# Designing a minibinder against bacterial arsenate reductase

The target is bacterial arsenate reductase: MSQPTLFGIPNCDTVRKARKWLDDQGLAHEFVDLRADTPSARKISEWLLAVGSERLVNRRSTTFKQLSEGDKAALEGGDTVSVLQAQPTLIKRPVLEWNDRVSVGFKAEEYGRLFNI

The starting minibinder is: QNPELEKELVAELAKVYKQKRAGRKLDEAALRILAKYVDDPKLMDRVEKRFMKAGYSQATFYNALLIVAAYAKSQ

Backbone model:
Amino acid sequence: MSQPTLFGIPNCDTVRKARKWLDDQGLAHEFVDLRADTPSARKISEWLLAVGSERLVNRRSTTFKQLSEGDKAALEGGDTVSVLQAQPTLIKRPVLEWNDRVSVGFKAEEYGRLFNI
Amino acid sequence: QNPELEKELVAELAKVYKQKRAGRKLDEAALRILAKYVDDPKLMDRVEKRFMKAGYSQATFYNALLIVAAYAKSQ
């Protein structure tokens, strides 16, 4: 299927905005709930390569603020994939996969460029 | 099919991962060797299997590959 996939948490504001934008454009999409279907280590590494940890990690989340100092150090050091896989709510939402591109968060201008609208 | 290369790549991945975790300077010779092969998906699948057989997790394998990818990008 050559349709976009959104990863996120269903009741997150930015996720709702992204899905509404897609629906308003008549663009079908698949949605994956990050809590119900935790991404594989390979998938997380692909996202990190595409957008970098600065963009992918939600450092403003309650989950991040509650991390131990050891887990914060692991996240910033050599164990980013491991920490994100264990705590997927650290992943900034939504993650969009479309045409071999990865986008994080929602901005209408960026989605317009990705979908040629 | 080169098991000696696979064993060498496993050792170099483990080395740079441990160095990164320790906050130590990364062995550039190890990184140069790894960067030659990181884009060969069949070899990397075999290296992954051997890496995990050596007791590392799949997440650790990908953590190590990200270190190599960052080095390769900086060259």

Every structure and every shift in binding described here is a computational prediction that no measurement has confirmed.

## Round 1

Problem: Binder Y17 lies against target D79 and hydrogen-bonds to it, Q58 grazes target A41, and L66 rests on target S45, L48 and L49. What do Y17H, Q58Y and L66I do together?

Solution: Predicted affinity decreases sharply, and the starting design remains the current lead. The variant has no reliable bound pose, so its contacts cannot tell us which replacement is responsible.

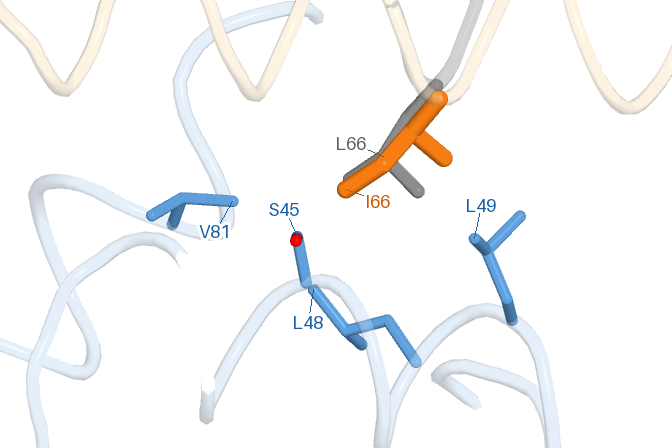
L66I, overlaid on the earlier pose, with the old side chain gray, the new one orange, and target S45, L48, L49 and V81 blue. Each close-up shows one of several predicted models, with close polar atoms joined by dashes; some don't hold up in repeat predictions, and the text doesn't count them.

## Round 2

Problem: Binder K20 leans on the target's loop glycines G77 and G78, while E8 and E28 have no lasting target contact. How do E8K, K20Y and E28S fare?

Solution: The variant ranks far lower and cannot be placed with confidence. A rigid ring may suit the glycine loop less than flexible lysine does, though the other replacements could also matter.

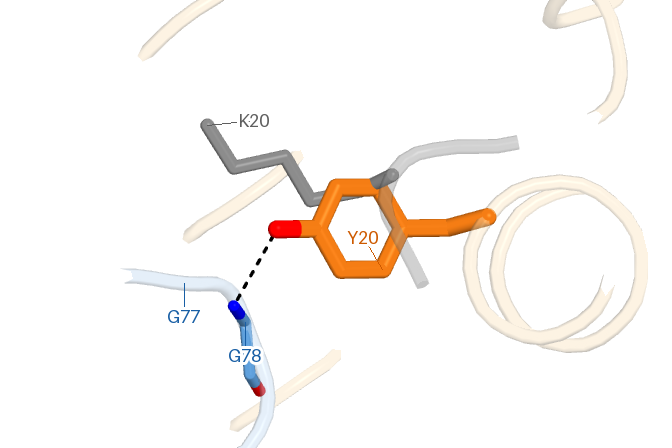
K20Y beside target G77 and G78.

## Round 3

Problem: Binder T60 only brushes target S82, and P3 and E12 have no steady partner on the target. What follows from P3K, E12L and T60I?

Solution: Predicted affinity is essentially unchanged, and the current lead stays. I60 still just brushes target S82, while K3 and L12 gain no contacts.

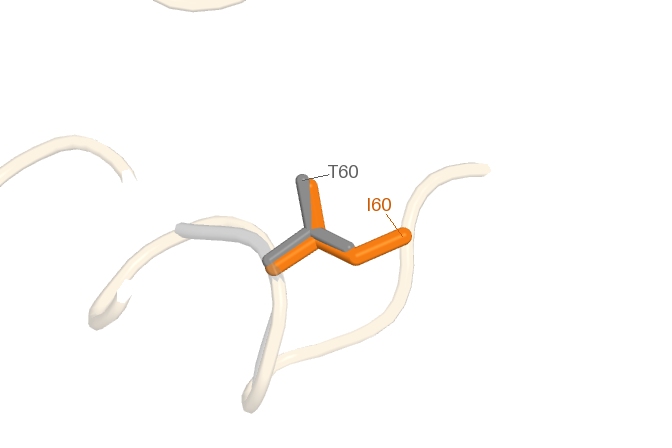
T60I, with no target residue near enough to draw.

## Round 4

Problem: Binder N63 sits against target G78, D79 and V81, hydrogen-bonding to D79, S82 and the backbone of G78, T80 and V81. Binder A14 makes no steady contact. What happens with A14P and N63D?

Solution: The pair is predicted to boost binding, and both are carried forward. D63 hydrogen-bonds to the backbone of target T80, V81 and S82 and to the S82 side chain; P14 gains no contact. Backbone NH groups at the start of a helix welcome a negative charge, which may outweigh repulsion from nearby target D79. A contribution from the proline cannot be excluded.

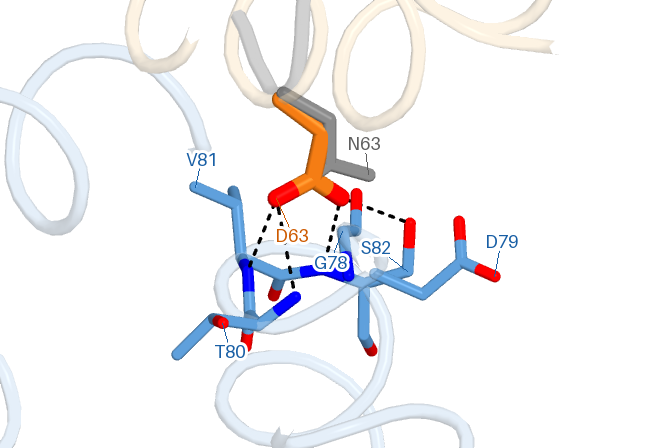
N63D among target G78, D79, T80, V81 and S82.

## Round 5

Problem: Binder D63 now holds the target backbone from T80 to S82, and binder A11 has no steady contact. Where do A11R and D63N leave the design?

Solution: It ranks much lower than the current lead. N63 keeps bonds to the target's T80 and V81 backbone and S82 side chain, but trades the S82 backbone bond for one to D79. Binder R11 finds no partner. Losing the charge at the helix start is a plausible cause.

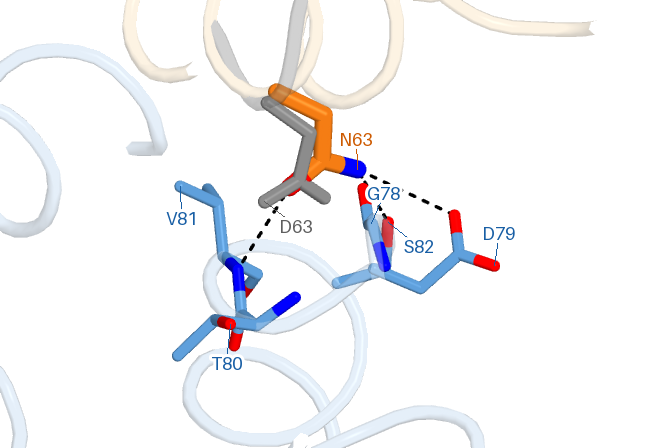
D63N beside the target stretch from G78 to S82.

## Round 6

Problem: Binder Y17 touches and hydrogen-bonds to target D79, whereas E12 and D39 lack steady target contacts. What is the effect of E12L, Y17R and D39N?

Solution: Predicted affinity increases, and all three join the current lead. R17 forms a salt bridge with target D79, while L12 and N39 remain unengaged. Pairing opposite charges is the likeliest explanation, although the other two replacements also remove negative charge from the binder.

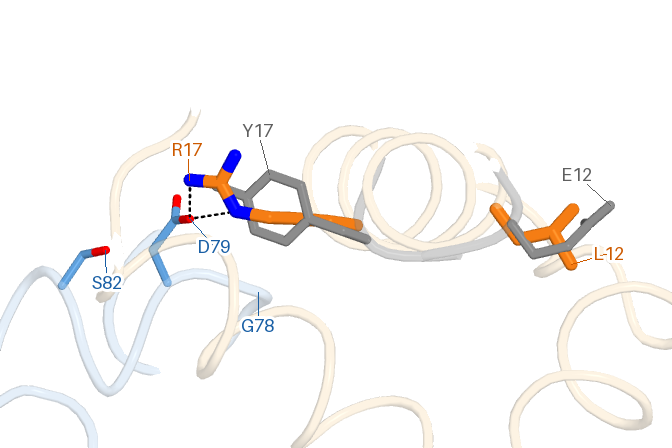
Y17R and E12L, with target G78, D79 and S82.

## Round 7

Problem: Binder R21 lies along target D79 and forms a salt bridge with it, Q58 rests on target A41, and A59 meets target S82. What do R21G, Q58M and A59S bring?

Solution: They are predicted to diminish binding greatly, and no dependable pose emerges. Glycine cannot form the salt bridge and may loosen the binder's first helix, but its effect is not separated from the others.

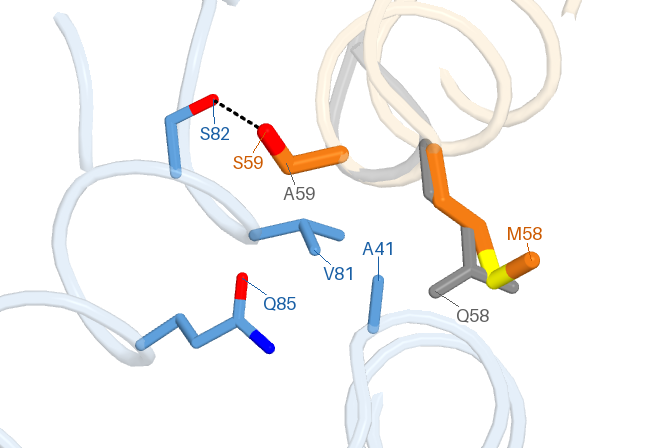
A59S and Q58M near target A41, V81, S82 and Q85.

## Round 8

Problem: Binder P3 and R24 make no lasting target contact, and D63 bonds to target T80, V81 and S82. How does a variant with P3K, R24K and D63N compare?

Solution: It ranks far lower. K3 and K24 gain no contacts, while N63 retains those hydrogen bonds and adds one to target D79. Contacts alone therefore do not explain the drop; a neutral amide may simply make weaker bonds here than a carboxylate.

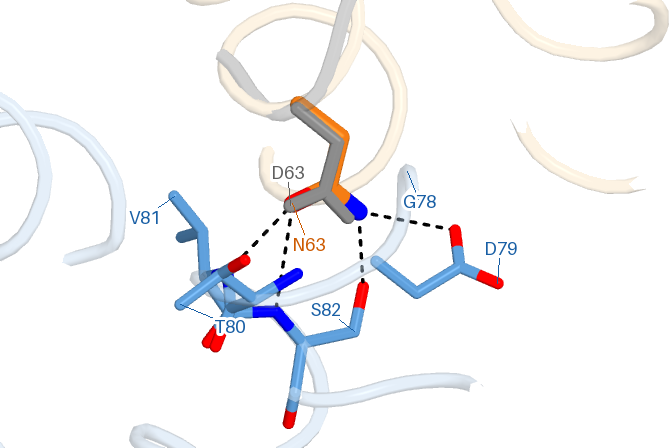
D63N with target G78, D79, T80, V81 and S82.

## Round 9

Problem: Binder R17 pairs with target D79, and N39 sits in a binder loop without a target partner. What if R17Y and N39D restore the starting residues?

Solution: Predicted affinity decreases, so R17 and N39 stay. Y17 again touches and hydrogen-bonds to target D79, which probably offers less than a salt bridge, though the added acid at binder position 39 may contribute.

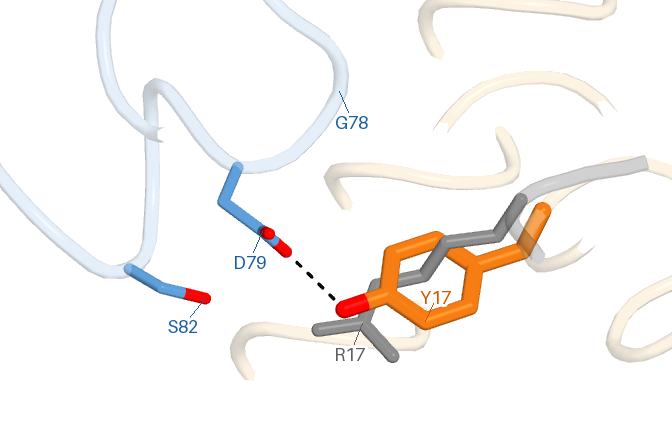
R17Y near target G78, D79 and S82.

## Round 10

Problem: Binder R17 bridges to target D79, D63 holds the adjoining target backbone, and Y71 has no steady contact. What comes of R17Y, D63N and Y71W?

Solution: A large decrease in predicted affinity follows, with no trustworthy pose to inspect. Removing both charges from the same patch of the interface is a reasonable suspect.

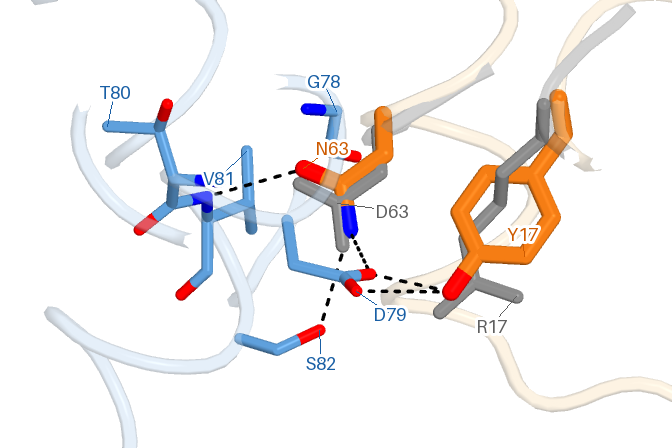
D63N and R17Y around target residues G78 to S82.

## Round 11

Problem: Binder K20 touches target G77, D63 bonds to target T80 through S82, and L66 nestles against target L48 and L49. What do K20R, D63N and L66F do?

Solution: This combination ranks lower. Binder R20, R17 and R21 all gain contact with target G78, and N63 keeps the backbone bonds. However, F66 exchanges target L49 for T80, and binder A59 leaves target S82. The added loop contacts may partly offset the lost charge and altered packing.

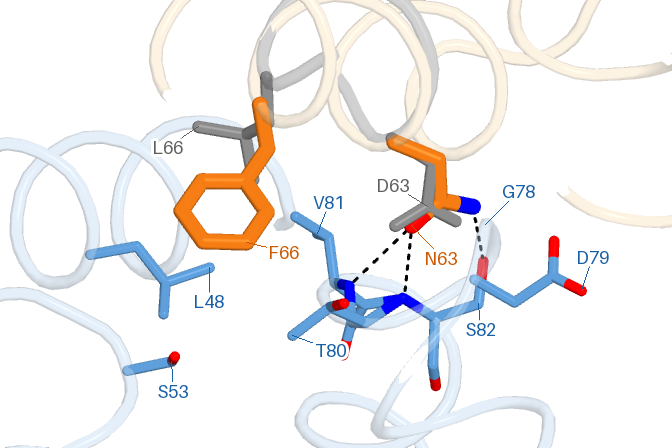
D63N and L66F, with target L48, S53 and G78 through S82.

## Round 12

Problem: Binder Y62 spreads across target A41, R42, S45 and V81, T60 skims target S82, and D63 caps the target helix beginning at T80. How do T60H, Y62E and D63Y fare?

Solution: Predicted affinity decreases steeply, and the binder's placement becomes uncertain. Glutamate probably cannot replace the ring's broad packing surface, and tyrosine at 63 is bulky and uncharged; either could account for the loss.

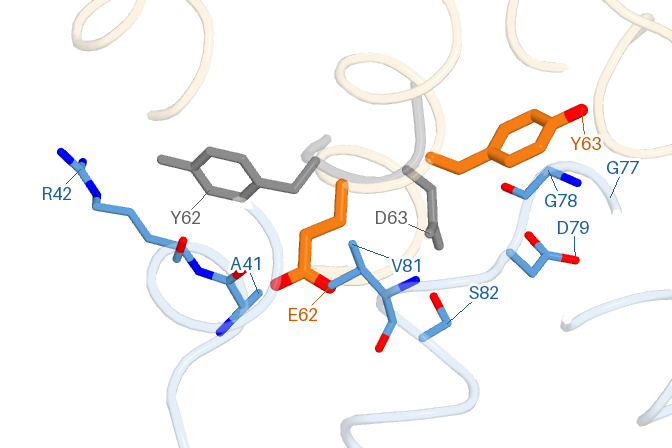
D63Y and Y62E, overlaid on the earlier pose, near target residues including A41, R42, D79 and V81.

## Round 13

Problem: Binder R21 makes a salt bridge with target D79, and L66 contacts target L48 and L49. What should we expect from R21Y and L66M?

Solution: The pair is predicted to diminish binding substantially. M66 still reaches both target leucines and adds S45, but Y21 loses steady contact altogether. That points to the missing salt bridge, without clearing the more flexible methionine.

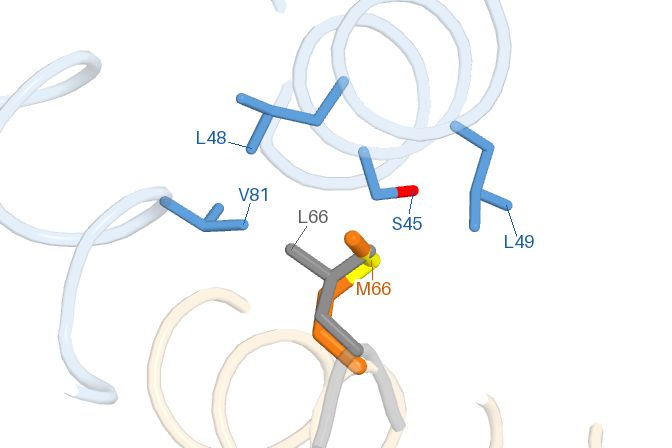
L66M beside target S45, L48, L49 and V81.

## Round 14

Problem: In the binder's third helix, D45 forms a salt bridge with target R42, while E48 has no steady partner. Binder L66 rests on target L48 and L49. What happens with D45W, E48Q and L66W?

Solution: The design ranks much lower and yields no reliable pose. Tryptophan cannot keep the charge pair at 45 and may be too large at 66.

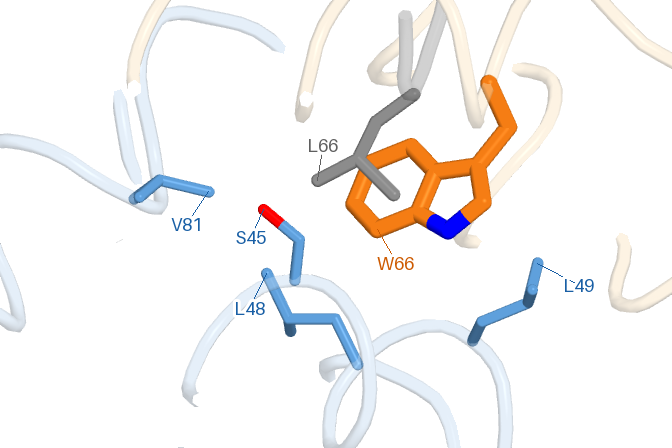
L66W with target S45, L48, L49 and V81.

## Round 15

Problem: Binder K15 and L26 lack lasting target contacts, while R17 pairs with target D79. What is the result of K15L, R17Y and L26P?

Solution: Predicted affinity decreases. Y17 substitutes packing and a hydrogen bond for the salt bridge, and L15 and P26 engage nothing on the target. This echoes round 9, now with binder N39 retained.

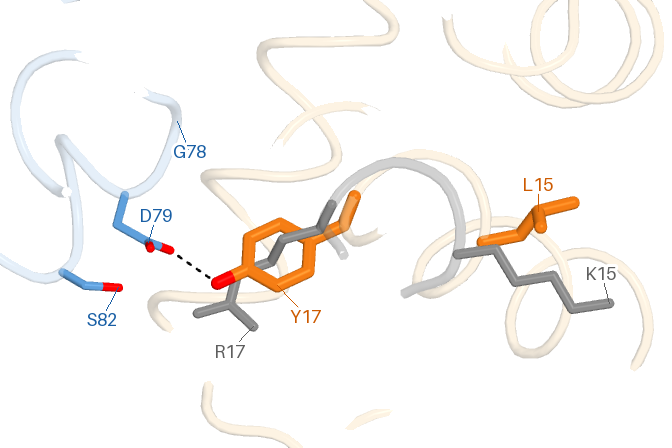
R17Y and K15L, with target G78, D79 and S82.

## Round 16

Problem: Binder P41, like L26, has no steady target contact, and R17 still bridges to target D79. Where do R17Y, L26P and P41K place the design?

Solution: It ranks lower than the current lead. Of the new residues, only Y17 meets the target, touching and hydrogen-bonding to D79. The recurring pattern suggests a preference for arginine, although R17Y is never tested alone.

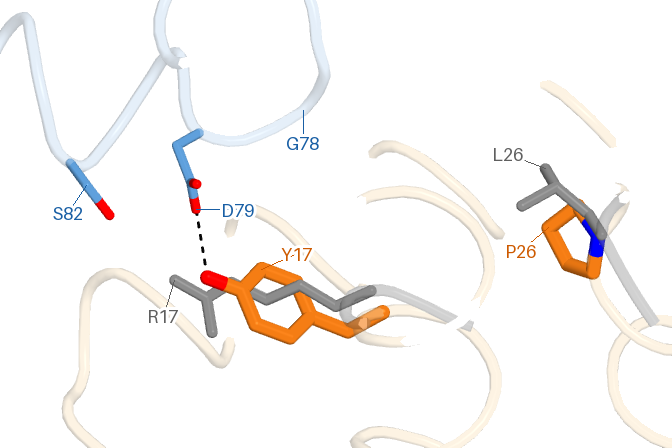
R17Y and L26P, with target G78, D79 and S82.

## Round 17

Problem: Binder A11 and K18 in the first helix, and K53 in the third, make no steady target contact. What do A11K, K18E and K53A do?

Solution: They are predicted to boost binding, and all three are kept. None of the new residues steadily touches the target, so their contacts do not explain the gain. An effect on helix stability or charge distribution is possible.

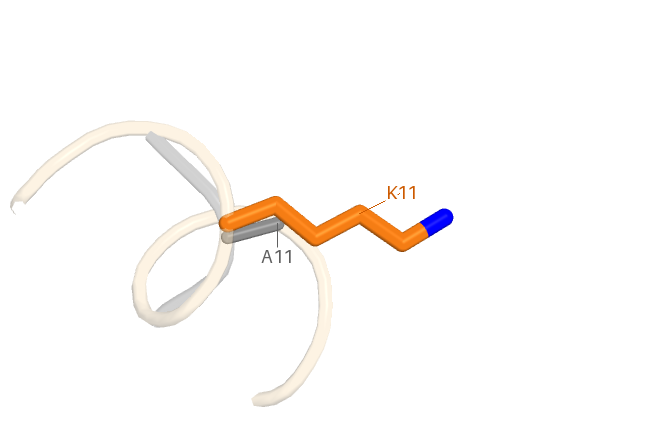
A11K, with no target residue close enough to show.

## What the predictions favor

The best design combines the replacements from rounds 4, 6 and 17 and ranks far higher than the start: QNPELEKELVKLLPKVREQKRAGRKLDEAALRILAKYVNDPKLMDRVEKRFMAAGYSQATFYDALLIVAAYAKSQ

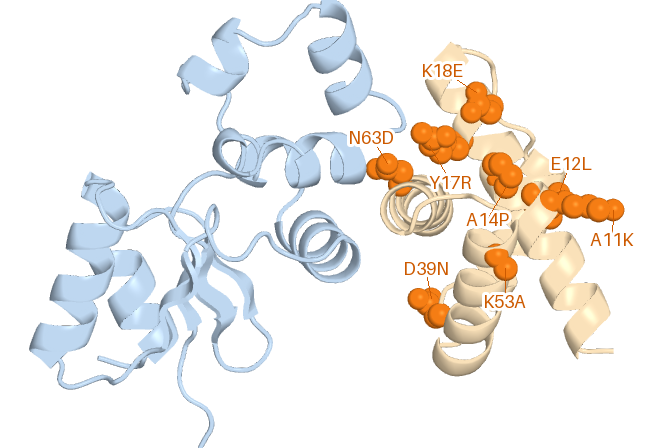
The final complex, with the target pale blue, the binder pale orange, and side chains that differ from the start as orange spheres.

The predictions favor charges matched to the spot where the target's G77 to D79 loop enters a helix. Aspartate at binder position 63 accepts hydrogen bonds from the backbone of target T80, V81 and S82. Arginines at binder positions 17 and 21 pair with target D79, and binder K20 rests on target G77.

Beside this polar center, the binder's fourth helix supplies the packing. Aromatic Y62 covers target A41, R42, S45 and V81 and hydrogen-bonds to R42. The medium-sized, hydrophobic binder L66 fits target L48, L49 and V81, while binder Q58 and small A59 meet target A41 and S82, respectively. In the final model, the binder's acidic D45 and E48 both form salt bridges with target R42.

Because replacements always come in groups, each individual preference is an inference. Taken together, the predictions argue against removing the negative charge at binder position 63, giving up either arginine, replacing the ring at 62 with an acid, or putting a bulky aromatic side chain at 66.